Interviewer: A helix-borne tyrosine, offering both its ring and its backbone, marks this site on a uracil DNA glycosylase superfamily protein from Gammaproteobacteria. The target sequence is MGAKPIIQGSYKAKVLIIGQAPGLKAHQTCQPFNDPSGDRLRDWLGVSRIQFYNPELFAIMPMAFCYPGKGKSGDLPPPKICAPTWHSQVLATLSHVSLTLLIGQYAQKCYLTQYSSVTEMVKNADFSSQSHLPLPHPSPRNQIWLKKHDWFEKDSVPQLKTRVSTALSS

The starting nanobody is QLQLVESGGGLVQAGGSMRLSCAASGFIDDYIMGWHRQAPGKQRELVAKIASAGTYYDDSVKGRFTISRDNTKNTVYLQMNSLKVEDTAVYYCAAQLFKKLDGGLYWGQGTQVTVSS

In silico complex, binder last:
């Protein structure tokens, strides 16, 4: 694919979001999370679209597809989602981030010291204090998970809103 | 784990130049490398960071300091020009594995830089 990655941010960003944001609408508009998943995410964070798309408040780094170097047997495994090489370049420029959100298993697996499952990572995270917070994916397709784990929206999200508000004011 | 040893500090007159080196005990290719400093009575502050391509400089040192890396020597440098008395501090090399963002920083022991008027 020759399309540019959809990213957002400046070195002044206060909150970093890492996660896959591959929507057709997000791709067409060059705005990550410009879809129903983004609507839920902004609700979880307690922010407006104006705040969310302000590069001095939020940096957004999507994961990418990486194709394994398999032989030419004609059968390819599904592409693996990984951190593109340009992530390290962006991370080096960020100096004001006080809160990092890792959305979904691929961001968490790639960027956290320990990874077991999205459920365990989110359940065991201290939303009141950790600087790197795992989140479940906000997709409408994840509704079964959210209903099964209602403690996330009831207990974790209010703390997340406070953390985001604090980070944006810093 | 990764060990970092700084060198090159010392006494220099204001307006002068100094180059710090940070030797790592292993490959640094996958690390975001950085220099921090701590003046007496102050908190440690970030001075500069470098990944494979991107760099960051604190506003107080932009245009005067240059961070660079030589992955073949597992070494990171801080070239400091036009030094000011307020640059006086212990300078620490730091490393963060970029694919373990919740991991802590590895720190060197520090090297003293003293800028006299």
């Amino acid at each position: 694919m020759g399309a540019k990655p959809i990213i957002q941010g400046s070195y002044k960003a206060k909150v970093l979001i890492i996660g896959q944001a591959p929507g057709l609408k997000a791709h067409q508009t060059c705005q990550p999370f410009n879809d129903p998943s983004g609507d839920r995410l902004r609700d979880w964070l307690g922010v407006s679209r104006i705040q969310f798309y302000n590069p001095e408040l939020f940096a957004i780094m999507p994961m990418a597809f990486c194709y394994p170097g398999k032989g030419k047997s004609g059968d390819l495994p599904p592409p693996k989602i990984c951190a593109p090489t340009w992530h390290s370049q962006v991370l080096a420029t960020l100096s004001h981030v006080s809160l990092t959100l890792l959305i979904g298993q691929y961001a968490q697996k790639c960027y956290l010291t320990q990874y077991s499952s999205v459920t365990e990572m989110v359940k065991n995270a201290d939303f009141s204090s950790q600087s790197h917070l795992p989140l479940p994916h906000p997709s409408p397709r994840n509704q079964i998970w959210l209903k099964k784990h209602d403690w996330f929206e009831k207990d974790s999200v209010p703390q997340l809103k406070t953390r985001v508000s604090t980070a944006l004011s810093s | 784990q990764l060990q970092l040893v700084e060198s090159g500090g010392g006494l220099v007159q204001a307006g002068g130049s100094m180059r710090l080196s940070c030797a790592a005990s292993g490959f640094i290719d996958d690390y975001i490398m950085g220099w921090h400093r701590q003046a007496p009575g102050k908190q440690r502050e970030l001075v500069a960071k470098i990944a494979s391509a991107g760099t960051y400089y604190d506003d107080s040192v932009k245009g005067r300091f240059t961070i660079s890396r030589d992955n073949t020597k597992n070494t990171v440098y801080l070239q400091m020009n036009s030094l000011k008395v307020e640059d006086t501090a212990v300078y620490y090399c730091a490393a963060q594995l970029f694919k373990k963002l919740d991991g802590g920083l590895y720190w060197g022991q520090g090297t003293q830089v003293t800028v006299s008027s």

How do they meet?

Designer: All structures here are predicted, and every judgment of binding is computed from them rather than measured. Numbering runs sequentially along each chain. The binder's CDR3 lies against that tyrosine, Tyr111, and its neighbours, while CDR1 and CDR2 face the target from Ser88 to Ser95. Our template is the best design so far, initially this one.

Interviewer: What happens to binding with lysine 99 to leucine and aspartate 102 to serine?

Designer: Predicted binding deteriorates, so the template stays. In its CDR3, Lys99 rests against target Cys110, and Asp102 hydrogen-bonds to target Thr113. The mutant cannot be placed reliably. Losing the aspartate's bonds may matter, but the substitutions cannot be judged separately.

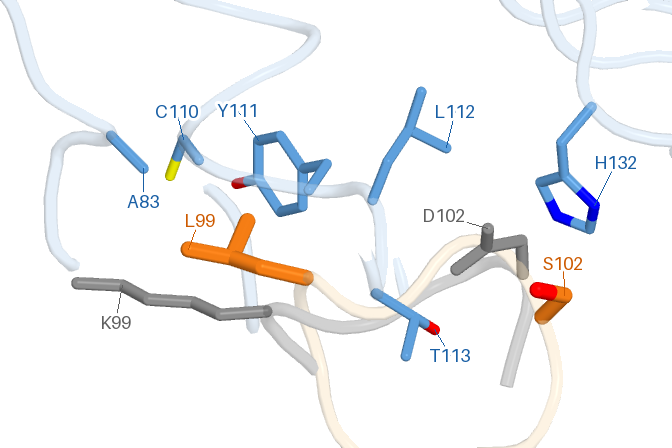
Lysine 99 to leucine and aspartate 102 to serine are overlaid on the template's pose near target Cys110 and Thr113, with old side chains gray, new ones orange and target residues blue. Throughout, dashed lines are the polar contacts of just the one model drawn; the text follows the consensus of the predictions, so the two can differ.

Interviewer: Suppose the template acquires phenylalanine 98 to tryptophan. Where would binding move?

Designer: Upward, by prediction, and this becomes the template. Phenylalanine at this CDR3 position touches target Ser88 and Tyr111. Tryptophan keeps both and reaches Ala83, Thr85 and His87. Its larger ring probably covers the patch better, outweighing lost contacts such as binder Lys99 with target Cys110.

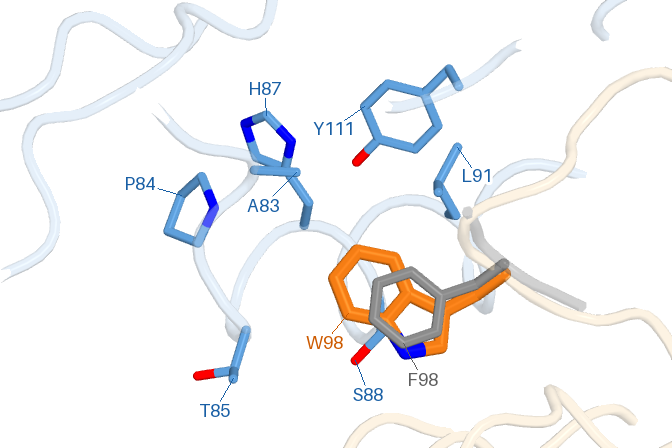
Phenylalanine 98 to tryptophan is shown with target Ala83, Thr85, His87, Ser88 and Tyr111.

Interviewer: Which direction does affinity move with glycine 54 to alanine and lysine 99 to arginine?

Designer: Computed affinity rises, and both carry forward. In CDR2, Ala54 turns a glancing contact with target Gln89 into packing and a backbone hydrogen bond. Binder Ser52 also bonds to Gln89. Where Lys99 only grazes the target, the longer Arg99 hydrogen-bonds to the backbone of its Ala83. Either substitution could be responsible.

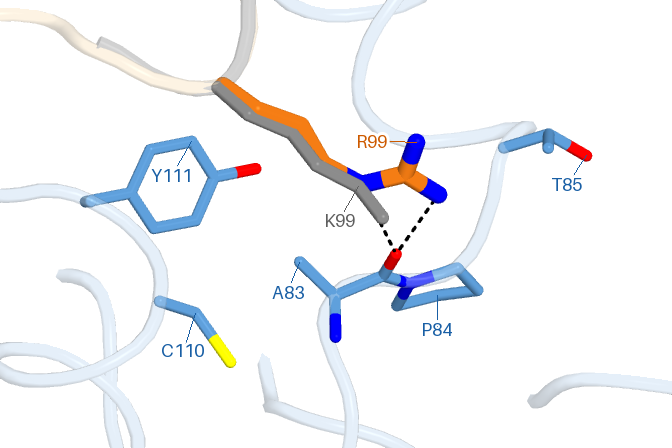
Lysine 99 to arginine is shown near target Ala83, Pro84 and Cys110.

Interviewer: How does binding respond to threonine 55 to phenylalanine?

Designer: It is predicted to deteriorate sharply. Thr55 in CDR2 just brushes target Thr93. Phenylalanine settles against target Ala92, but binder Lys49 loses its hydrogen bonds to the target backbone at Leu91 and Leu94. In this template, accommodating the ring seems to disturb its neighbours.

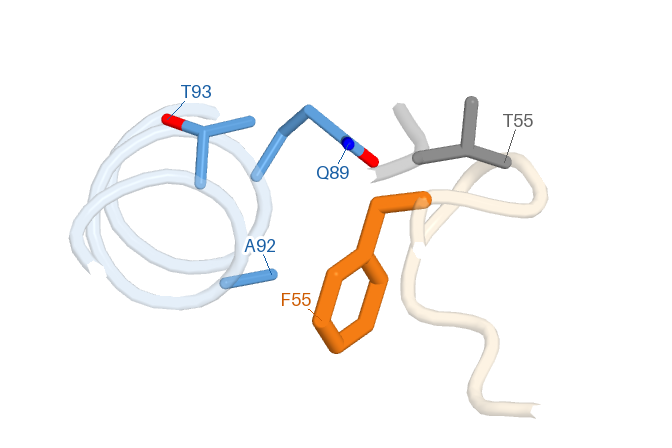
Threonine 55 to phenylalanine appears beside target Gln89, Ala92 and Thr93.

Interviewer: If the template takes alanine 54 to glutamate and aspartate 102 to leucine, where would binding go?

Designer: Far downward in the prediction, with no dependable bound arrangement. Leucine cannot reproduce the aspartate's side-chain hydrogen bonding to target Thr113, and glutamate puts bulk and charge where alanine meets target Gln89. Either could hurt.

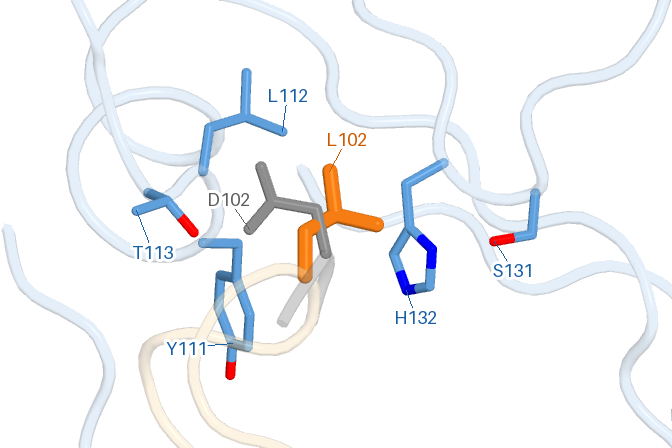
Aspartate 102 to leucine is shown with target Leu112, Thr113 and His132.

Interviewer: Which way does affinity go with serine 52 to glycine and leucine 105 to proline?

Designer: Modelled affinity falls steeply. Gly52 in CDR2 gives up the serine's bond to target Gln89. Position 105 in CDR3 has no stable target contact either way, yet that loop loses its hold at Arg99 on target Ala83, and packing at Lys100 on Thr113 and Leu101 on Tyr111. Proline's constrained backbone might distort the loop, though this pair cannot establish that.

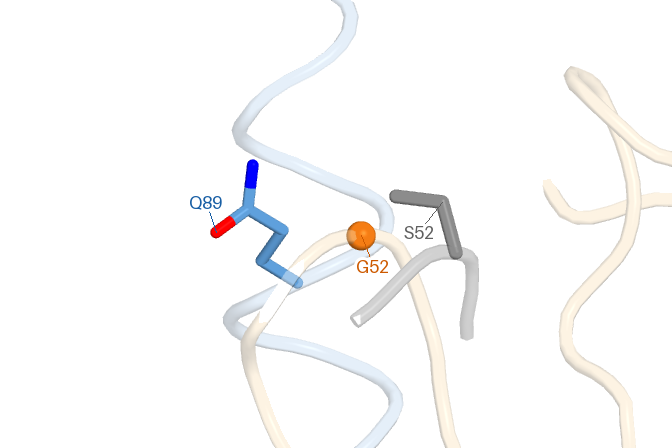
Serine 52 to glycine appears beside target Gln89.

Interviewer: What happens when the binder carries isoleucine 32 to threonine?

Designer: Binding is expected to weaken. Ile32 in CDR1 lies against target Leu91 and Ala92, whereas threonine retains only Ala92. Binder Lys49 also loses its bond to target Leu94. A smaller, more polar side chain probably covers this hydrophobic spot less well.

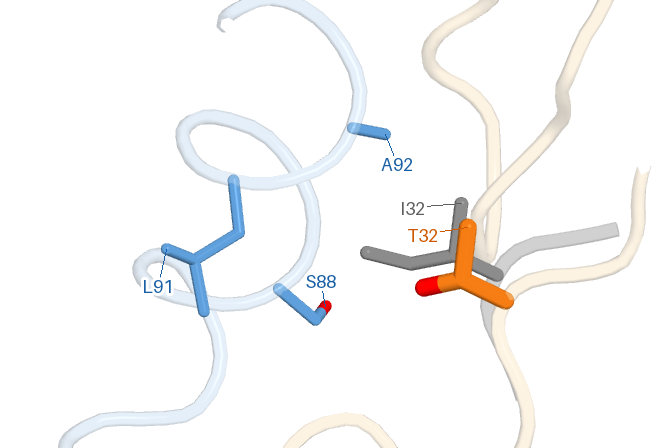
Isoleucine 32 to threonine is shown with target Ser88, Leu91 and Ala92.

Interviewer: Imagine alanine 54 to arginine in the template. Where would binding move?

Designer: Downward, the prediction says. Arginine keeps alanine's packing and backbone hydrogen bond with target Gln89, and binder Leu101 even gains contact with target Leu91. The contacts do not explain the decline.

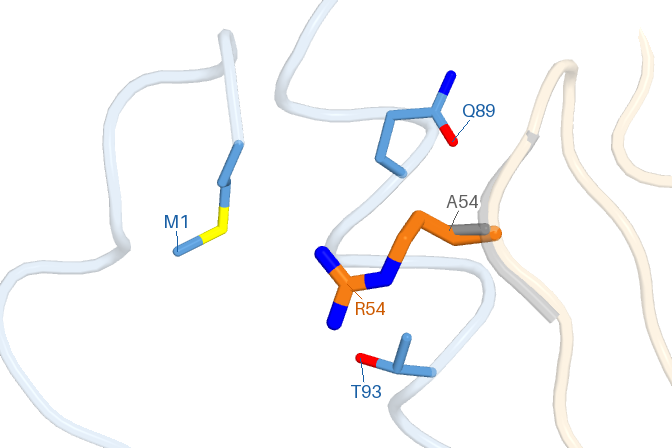
Alanine 54 to arginine appears with target Met1, Gln89 and Thr93.

Interviewer: Which direction does affinity take with serine 52 to glycine and glycine 103 to leucine?

Designer: Predicted affinity rises, and both join the template. Gly52 again forfeits the bond to target Gln89, while Leu103 in CDR3 leans on target Thr113, where glycine makes no lasting contact. That packing may help, though its effect is not isolated. Gly52 is evidently acceptable here, which casts more suspicion on the earlier proline.

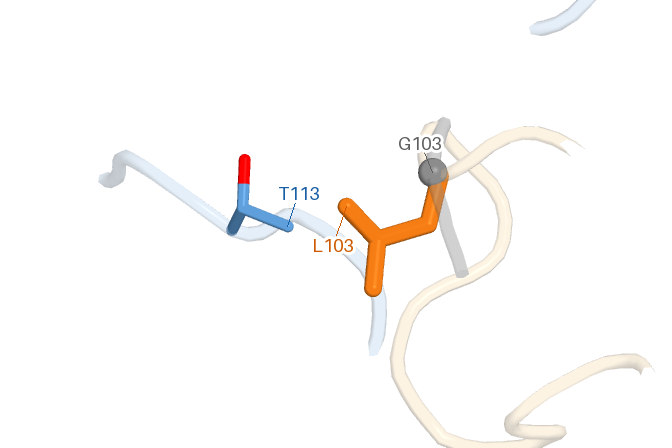
Glycine 103 to leucine is shown beside target Thr113.

Interviewer: What becomes of binding with isoleucine 32 to phenylalanine?

Designer: It is predicted to deteriorate greatly. Isoleucine fits against target Leu91 and Ala92, but this mutant has no trustworthy placement. Taken with threonine, that suggests a need for a medium-sized hydrophobic side chain, with too little room for a ring.

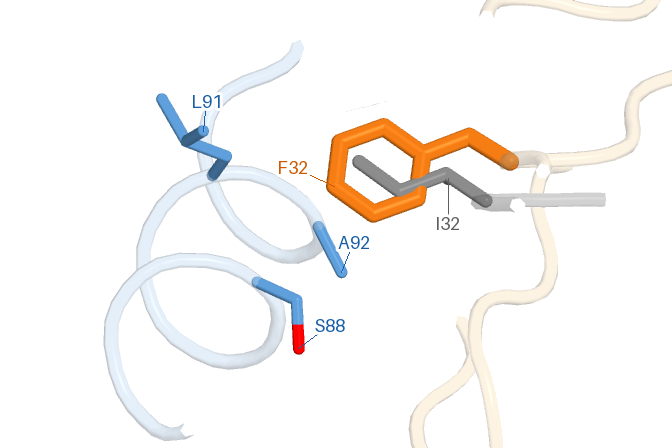
Isoleucine 32 to phenylalanine appears with target Ser88, Leu91 and Ala92.

Interviewer: Were the template to acquire leucine 101 to lysine and aspartate 102 to phenylalanine, where would binding go?

Designer: Steeply downward, as modelled, and the bound position becomes uncertain. Leu101 in CDR3 nestles against target Tyr111 and His132 and pairs backbones with Tyr111, while Asp102 bonds to target Thr113. Putting charge in a hydrophobic position and a ring in a polar one plausibly spoils this stretch, though their shares are unknown.

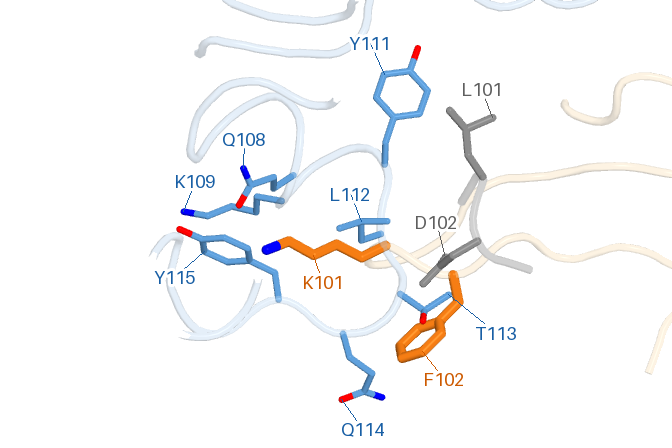
Leucine 101 to lysine and aspartate 102 to phenylalanine are overlaid on the template's pose near target Tyr111, Leu112 and Thr113.

Interviewer: Which way does affinity move with tryptophan 98 to tyrosine?

Designer: Computed affinity drops sharply. Tyrosine keeps target Ser88 and Leu91 but loses tryptophan's contacts with Ala83, Thr85, His87 and Tyr111. As with phenylalanine, a single aromatic ring seems too small to span the patch.

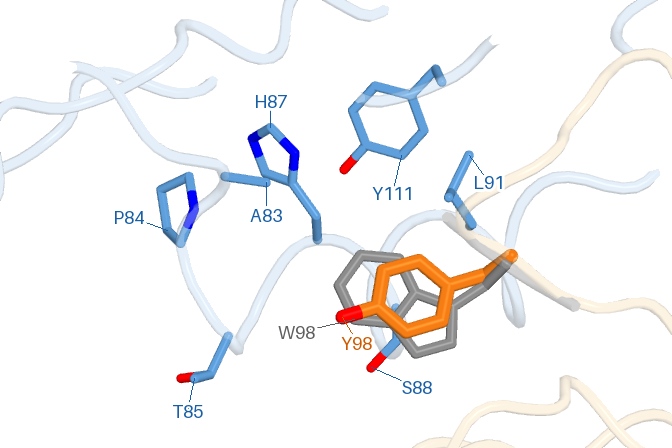
Tryptophan 98 to tyrosine is shown among target Ala83, His87, Ser88, Leu91 and Tyr111.

Interviewer: What happens to binding with threonine 55 to phenylalanine on the present template?

Designer: Predicted binding stays about level, and threonine remains. Either residue only skims target Thr93. The same substitution is very costly before Gly52 and Leu103 arrive, so its effect appears to depend on the surrounding sequence, perhaps through whether the ring presses on target Ala92.

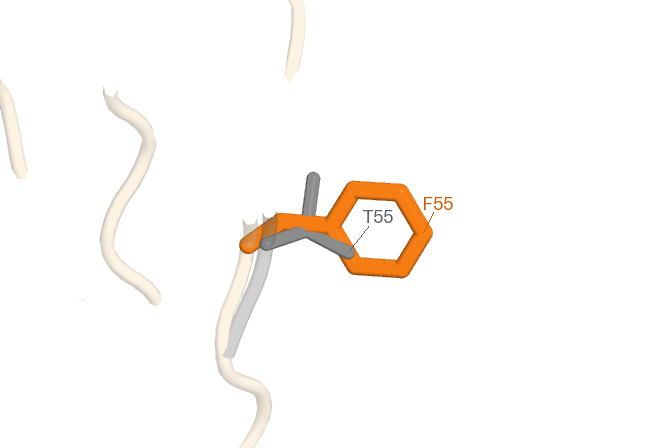
Threonine 55 to phenylalanine is shown with no target residue near enough to draw.

Interviewer: Suppose the template gains alanine 53 to aspartate. Where would binding move?

Designer: Probably nowhere, as the prediction is about flat, and alanine stays. Both side chains at this CDR2 position merely graze target Gln89, so the added charge presumably has little to act on.

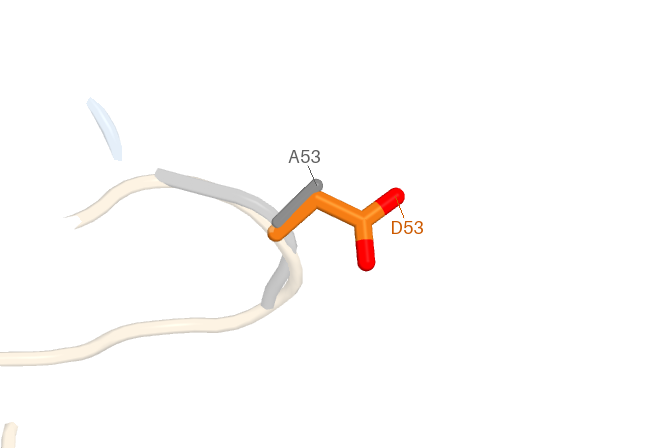
Alanine 53 to aspartate appears without any target residue in drawing range.

Interviewer: Which direction does affinity move with alanine 54 to glycine?

Designer: Upward in the prediction, so the template returns to the starting glycine. Alanine's packing on target Gln89 gives way to faint contact with Gln89, Ala92 and Thr93. That hardly explains a gain, though glycine's flexibility may let the loop settle. It also hints that Arg99 drives the earlier paired improvement.

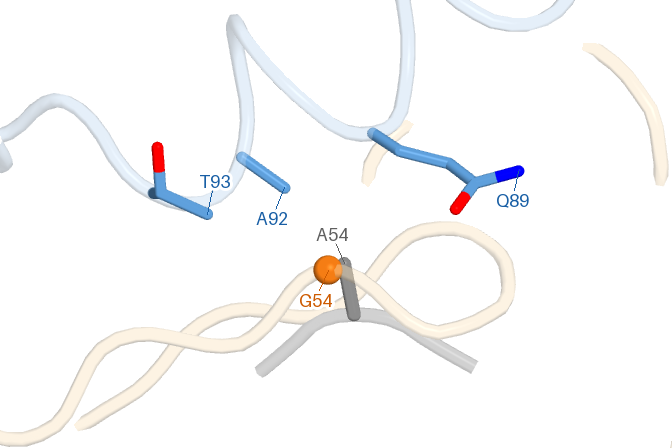
Alanine 54 to glycine is shown near target Gln89, Ala92 and Thr93.

Interviewer: How does binding fare with tryptophan 98 to threonine?

Designer: It is expected to deteriorate severely. Of the target patch under tryptophan, threonine touches only Ser88. Binder Arg99 and Lys100 also lose their hydrogen bonds to the target backbone at Ala83 and Leu112, respectively, suggesting that the large ring helps position the loop.

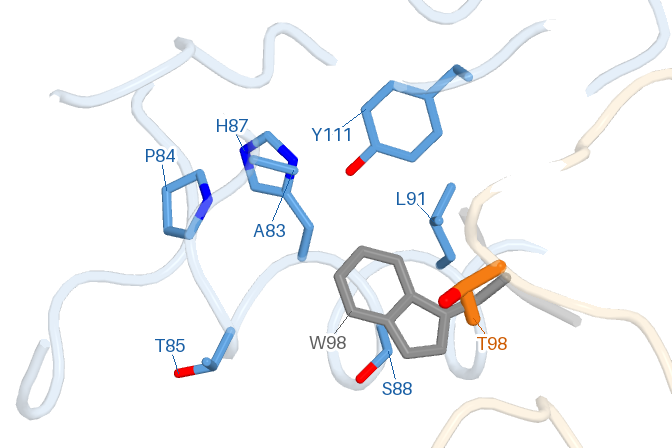
Tryptophan 98 to threonine appears among target Ala83, His87, Ser88, Leu91 and Tyr111.

Interviewer: Which design ranks highest overall?

Designer: The one combining serine 52 to glycine, phenylalanine 98 to tryptophan, lysine 99 to arginine and glycine 103 to leucine. Its predicted binding is far better than the start's, and its interface is modelled with confidence. Its sequence is QLQLVESGGGLVQAGGSMRLSCAASGFIDDYIMGWHRQAPGKQRELVAKIAGAGTYYDDSVKGRFTISRDNTKNTVYLQMNSLKVEDTAVYYCAAQLWRKLDLGLYWGQGTQVTVSS

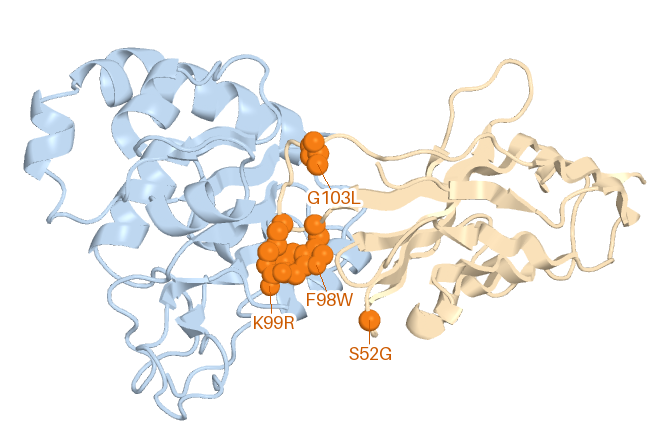
The whole final complex shows the target in pale blue and the binder in pale orange, with side chains that differ from the start as orange spheres.

Interviewer: What does this target want from a binder?

Designer: The predictions most clearly favor tryptophan at binder position 98, bridging target Ala83, the helix around Ser88, and Tyr111. They also favor the medium, hydrophobic Ile32 against target Leu91 and Ala92.

Much of the remaining interface uses the target's backbone. Binder Lys49 bonds to it at Leu91 and Leu94, Arg99 at Ala83, Lys100 at Leu112, Leu101 at Tyr111 and Asp102 at Thr113. Binder Tyr56 adds a bond to target Ser95, and Leu103 covers target Thr113. This suggests long basic side chains at 49, 99 and 100, hydrophobic ones at 101 and 103, and a carboxylate at 102. However, positions 49, 56 and 100 are never varied, and the others change only in pairs.

Glycine is preferred at 54, while 53 tolerates aspartate. The predictions discourage anything smaller at 98, a polar or aromatic residue at 32, long charged side chains at 54 and, less certainly, proline at 105. Phenylalanine at 55 is neutral at best.